Target, bacterial guanine deaminase: MNTPDDATHRERMAALLKFTSTSLATDYPSPFGASIYDLQSGEFVAQAYDTVIERCDPTDHAEMNAVRLATRKLRRLSLAGHILYSTCEPCPMCMSACIWAELDVVVFGASTLEDANRYWPQASDLTPEELAGRMRRSPKCVVVPHVERSGCQALFARCDQARRDRRLELPPHR

Starting design, a 63-residue minibinder: SQRARNEARLKELLAMLQALQARLIDLIDQPDNGGEVKAAIAKTEAQQQVVIDEAVAILQAMQ

The binder's two helices cover two main patches. On the first, binder Leu10, Leu14, Ile52 and Val56 rest against target Lys18, Phe19, Thr22, Ala25 and Thr26. The second is positively charged. There, binder Ile28 lies against target Leu69, Arg72 and Lys73, while binder Asp29 and Glu45 form salt bridges with Arg72 and Lys73, respectively. Glu45 also meets target Phe44, and backbone hydrogen bonds link binder Ile28 and Gln30 to target Arg75.

All structures and binding effects here are computed, not measured. Each variant is compared with the baseline, the best design so far.

## Variant 1: position 25

Changing isoleucine 25 to glutamate is predicted to improve binding. Ile25 only grazes target Leu69 and Arg72, whereas Glu25 forms a salt bridge with Arg72. The added charge pair probably helps in this background, and the variant becomes the baseline.

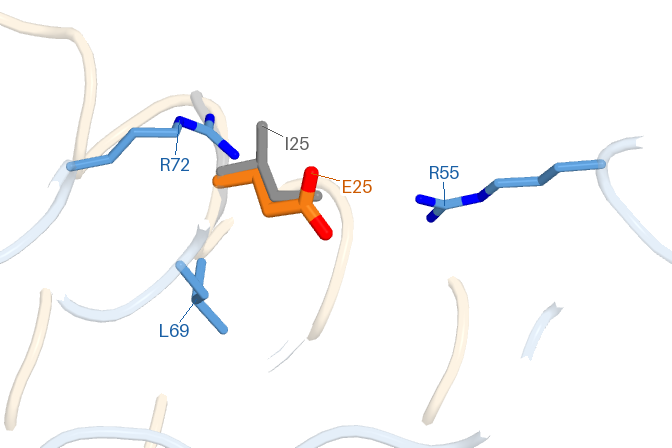
Isoleucine 25 (gray) to glutamate (orange), with target Arg55, Leu69 and Arg72 (blue). Throughout, dashed lines are the polar contacts of just the one model drawn; only those that persist from model to model count as bonds in the text.

## Variant 2: position 29

Aspartate 29 to glutamine gives a large predicted loss. The neutral amide gives up the salt bridge to target Arg72 and only brushes target Arg75. Binder Glu25 also switches from Arg72 to target Arg55, and binder Glu45 leaves target Phe44. Depriving Arg72 of both acidic partners may explain the loss. Asp29 stays.

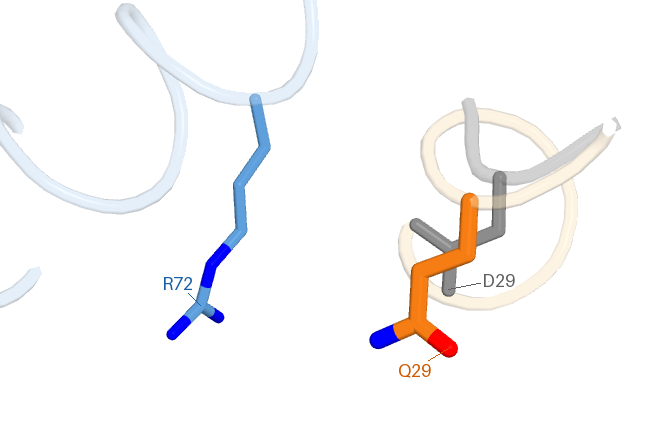
Aspartate 29 to glutamine, with target Arg72.

## Variant 3: position 55

Alanine 55 to threonine leaves predicted binding about the same. Threonine sits against target Thr22, which alanine scarcely reaches, and binder Leu17 also gains contact there. The extra packing brings no evident benefit, so the baseline stands.

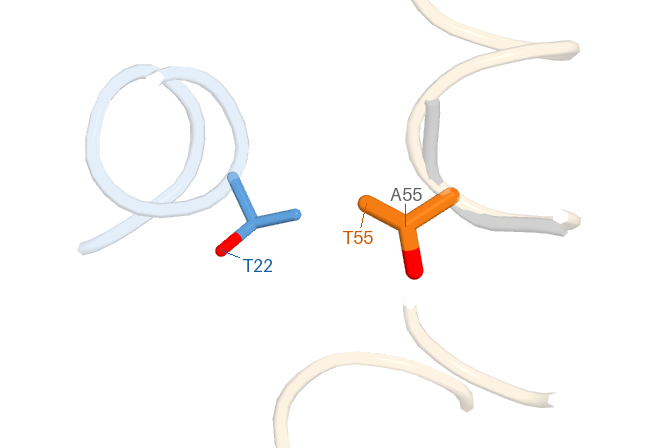
Alanine 55 to threonine, with target Thr22.

## Variant 4: position 52

Isoleucine 52 to tyrosine is predicted to impair binding severely. Both residues contact target Phe19, but binder Leu59 now meets target Thr22 while binder Glu45 loses target Phe44. The bulkier ring may shift how the second helix sits. Ile52 is retained.

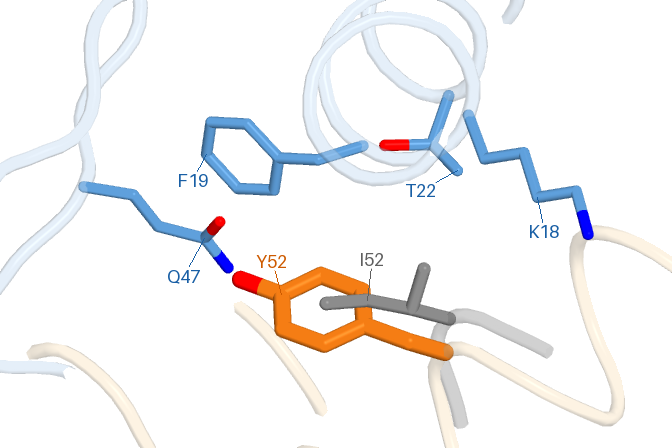
Isoleucine 52 to tyrosine, with target Lys18, Phe19, Thr22 and Gln47.

## Variant 5: position 56

Changing valine 56 to arginine brings a large predicted loss. Valine rests against target Lys18, where a long, positive side chain could cause crowding or repulsion. The variant cannot be placed reliably on the target, so this explanation is tentative. Val56 stays.

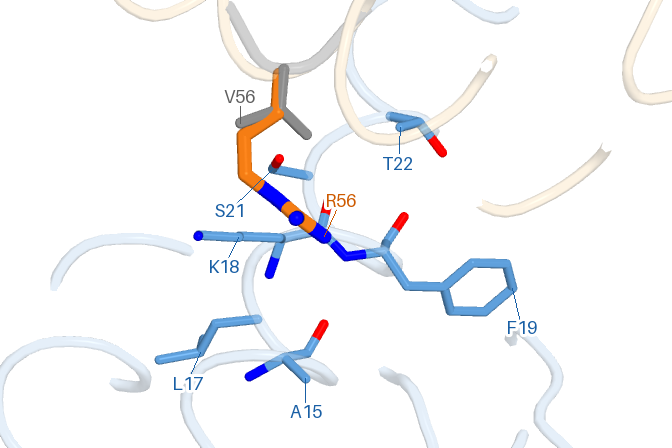
Valine 56 to arginine, laid onto the earlier design's pose, with target Lys18, Phe19, Ser21 and Thr22 among the residues drawn.

## Variant 6: positions 14 and 45

Together, leucine 14 to glutamine and glutamate 45 to asparagine are predicted to impair binding greatly. Gln14 keeps target Ala25 and Thr26 but loses Thr22. Asn45 hardly reaches target Phe44 and forfeits the salt bridge to Lys73. New contacts from binder Leu17 to target Thr22 and binder Ile52 to target Lys18 do not compensate. Either change could be responsible, and neither is kept.

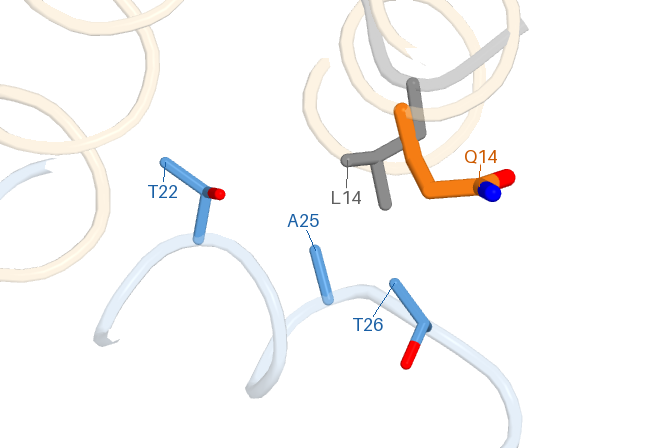
Leucine 14 to glutamine, with target Thr22, Ala25 and Thr26.

## Variant 7: position 29

For aspartate 29 to glycine, the predicted loss is large. Glycine makes no lasting target contact, and binder Glu25 again trades target Arg72 for Arg55. As with glutamine, Arg72 loses both salt bridges, a plausible shared cause. Glycine may also loosen the helix. The baseline is unchanged.

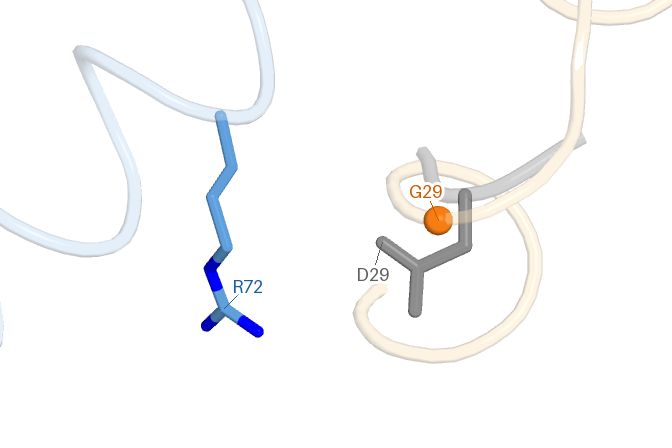
Aspartate 29 to glycine, with target Arg72.

## Variant 8: position 56

Valine 56 to leucine is predicted to impair binding sharply. Leucine still contacts target Lys18, but the bridge from binder Glu25 to target Arg72 disappears. The local contacts do not explain so large an effect, although the arginine and leucine results together suggest limited room. Val56 is retained.

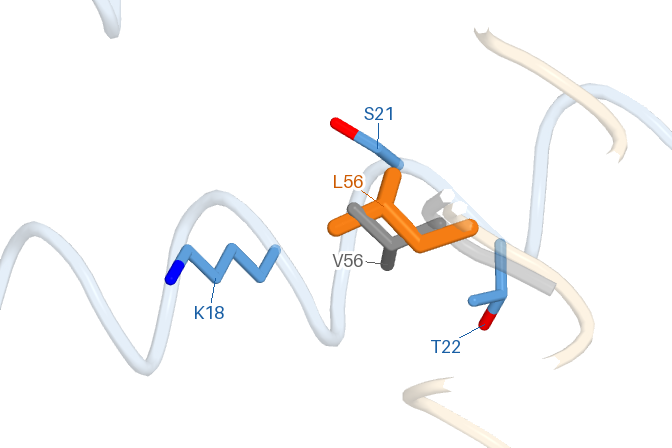
Valine 56 to leucine, with target Lys18, Ser21 and Thr22.

## Variant 9: position 59

Leucine 59 to histidine produces a predicted loss. Leucine lightly touches target Ser21, Thr22 and Arg158, while histidine settles against target Leu24. A polar ring may fit this spot less well, but the contacts offer no clear cause. Leu59 stays.

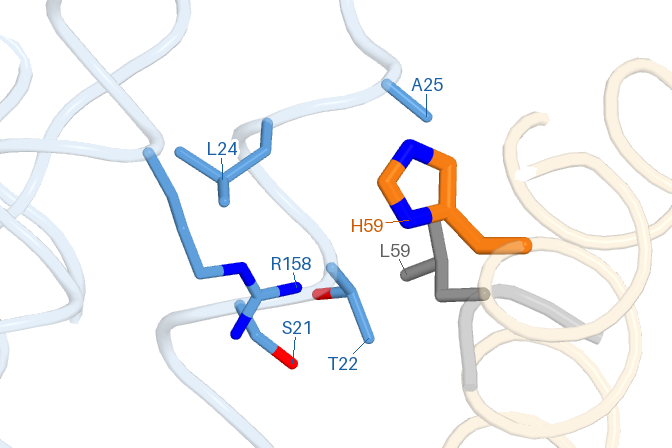
Leucine 59 to histidine, with target Ser21, Thr22, Leu24, Ala25 and Arg158.

## Variant 10: positions 28 and 60

Combining isoleucine 28 to tryptophan with glutamine 60 to aspartate yields a predicted gain. Trp28 keeps the contacts with target Leu69, Arg72, Lys73 and Arg75, and its broad ring may cover more nonpolar surface. Asp60 forms a salt bridge with target Arg158, where Gln60 has no stable partner. Binder Asp29 adds a backbone hydrogen bond to target Arg75, and binder Leu59 meets target Leu24. The two changes cannot be credited separately, and both enter the baseline.

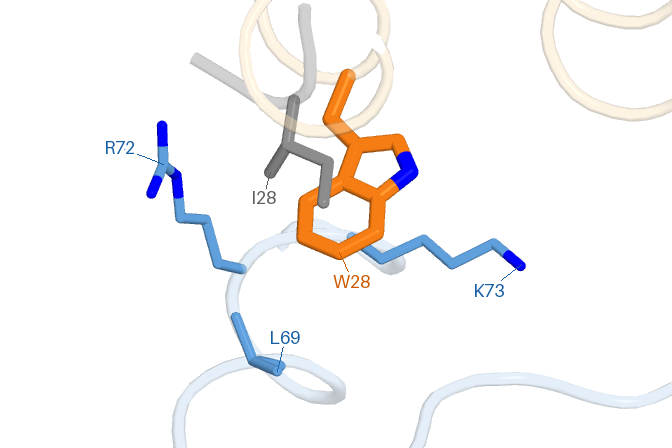
Isoleucine 28 to tryptophan, with target Leu69, Arg72 and Lys73.

## Variant 11: position 55

Alanine 55 to methionine is predicted to improve binding. A glancing contact with target Thr22 becomes close packing, which binder Ile52 joins. The gain comes although binder Leu10 leaves target Ala25 and binder Asp60 loses its bridge to target Arg158. Since threonine also reaches Thr22 without benefit, methionine's longer, flexible, nonpolar chain probably fits better. Met55 is carried forward.

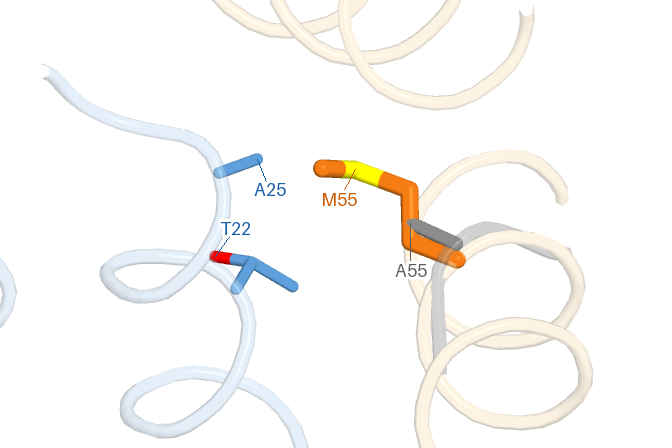
Alanine 55 to methionine, with target Thr22 and Ala25.

## Variant 12: position 25

Returning glutamate 25 to isoleucine has no clear effect on predicted binding. Packing and a salt bridge with target Arg72 give way to a faint contact. The bridge may matter less now that binder Trp28 lies against Arg72 alongside binder Asp29. The baseline keeps Glu25.

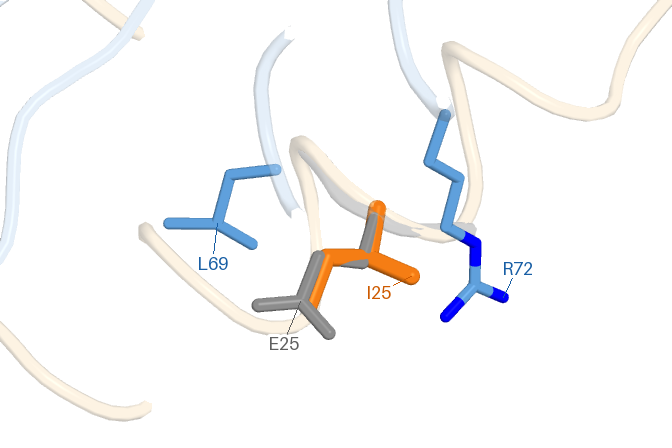
Glutamate 25 to isoleucine, with target Leu69 and Arg72.

## Variant 13: position 59

Changing leucine 59 to valine is predicted to impair binding. Valine still contacts target Leu24 but lacks the backbone hydrogen bond to target Arg158. Binder Ile52 loses target Lys18 and Thr22, binder Leu10 replaces Leu14 at target Ala25, and binder Asp60 regains its Arg158 bridge. Taken with histidine, this suggests that leucine's shape helps seat the helix end. Leu59 remains.

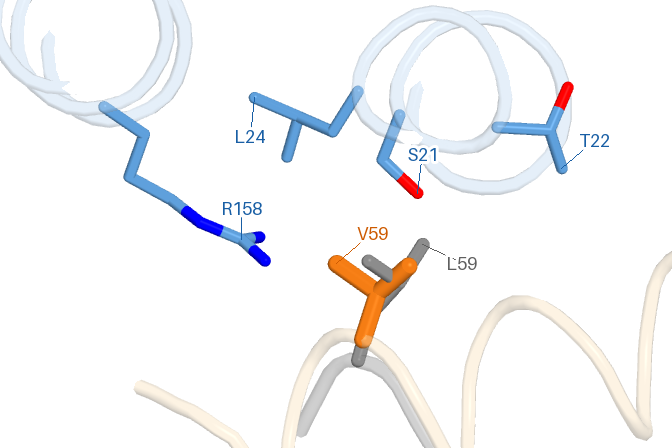
Leucine 59 to valine, with target Ser21, Thr22, Leu24 and Arg158.

## Variant 14: positions 25 and 28

Glutamate 25 to glutamine with tryptophan 28 to aspartate gives a predicted loss. Gln25 contacts target Leu69 instead of pairing with Arg72. Asp28 retains target Lys73 and the Arg75 hydrogen bond but loses Leu69 and Arg72. Because Glu25 is replaceable on its own in this baseline, removing the ring is the likelier cause, though that change is not isolated. Neither is adopted.

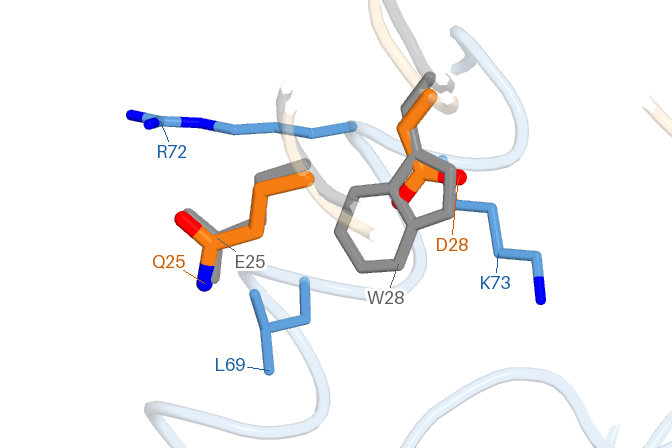
Tryptophan 28 to aspartate and glutamate 25 to glutamine, with target Leu69, Arg72 and Lys73.

## Variant 15: positions 29 and 60

With aspartate 29 to asparagine and aspartate 60 to threonine, predicted binding holds roughly steady. Asn29 loses the salt bridge to target Arg72 and the hydrogen bond to Arg75, while Thr60 gives up only a marginal contact with target Arg158. Unlike in the earlier position 29 variants, binder Glu25 keeps its Arg72 bridge and also gains target Leu69, which may explain the tolerance. The baseline stands.

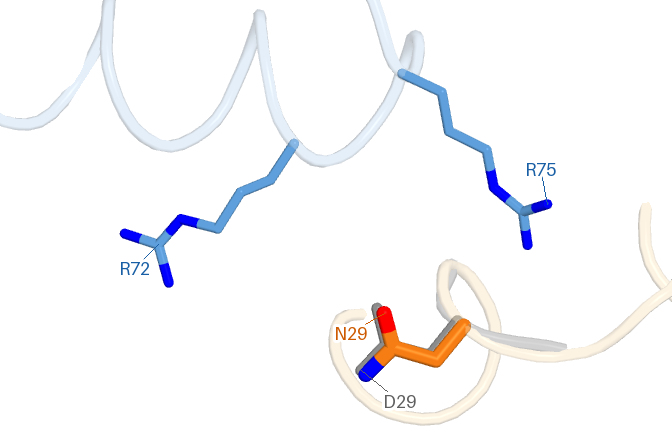
Aspartate 29 to asparagine, with target Arg72 and Arg75.

## Variant 16: position 14

Leucine 14 to valine is predicted to be about neutral. Both side chains rest against target Ala25 and Thr26, so a smaller nonpolar residue seems sufficient. Binder Ile52 loses target Lys18 and Thr22, perhaps offset by contacts gained at binder Leu10, Glu25 and Asp60. Leu14 stays.

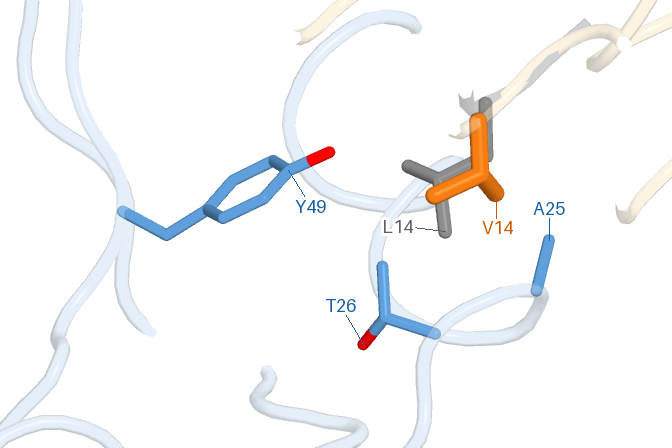
Leucine 14 to valine, with target Ala25, Thr26 and Tyr49.

## Final design

Variant 11 is the best overall. It carries Glu25, Trp28, Met55 and Asp60, with a large predicted gain over the start and a confidently modelled interface.

Final sequence: SQRARNEARLKELLAMLQALQARLEDLWDQPDNGGEVKAAIAKTEAQQQVVIDEMVAILDAMQ

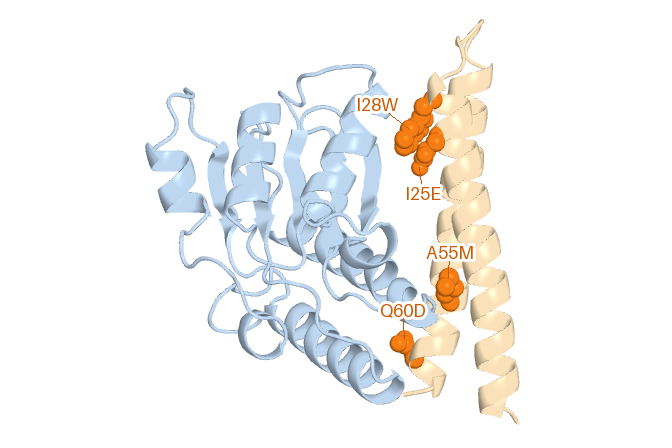
The final complex, with the target pale blue, the binder pale orange and side chains that differ from the start as orange spheres.

## What the predictions favor

At the target's positive patch, the predictions favor a large nonpolar side chain at binder position 28 and at least one acid paired with target Arg72, from position 25 or 29. With Trp28 present, either acid appears dispensable, but variants that leave Arg72 unpaired fare much worse. Trp28's benefit is not separated from that of Asp60, whose salt bridge is absent from the final model. Binder Glu45, spanning target Phe44 and Lys73, seems worth keeping, although it is never changed alone.

Along target Lys18 to Thr26, the predictions favor nonpolar binder residues of closely matched size: leucine or valine at 14, isoleucine at 52, methionine at 55, valine at 56 and leucine at 59. They argue against tyrosine at 52, larger residues at 56, histidine or valine at 59, and glutamine or glycine at 29.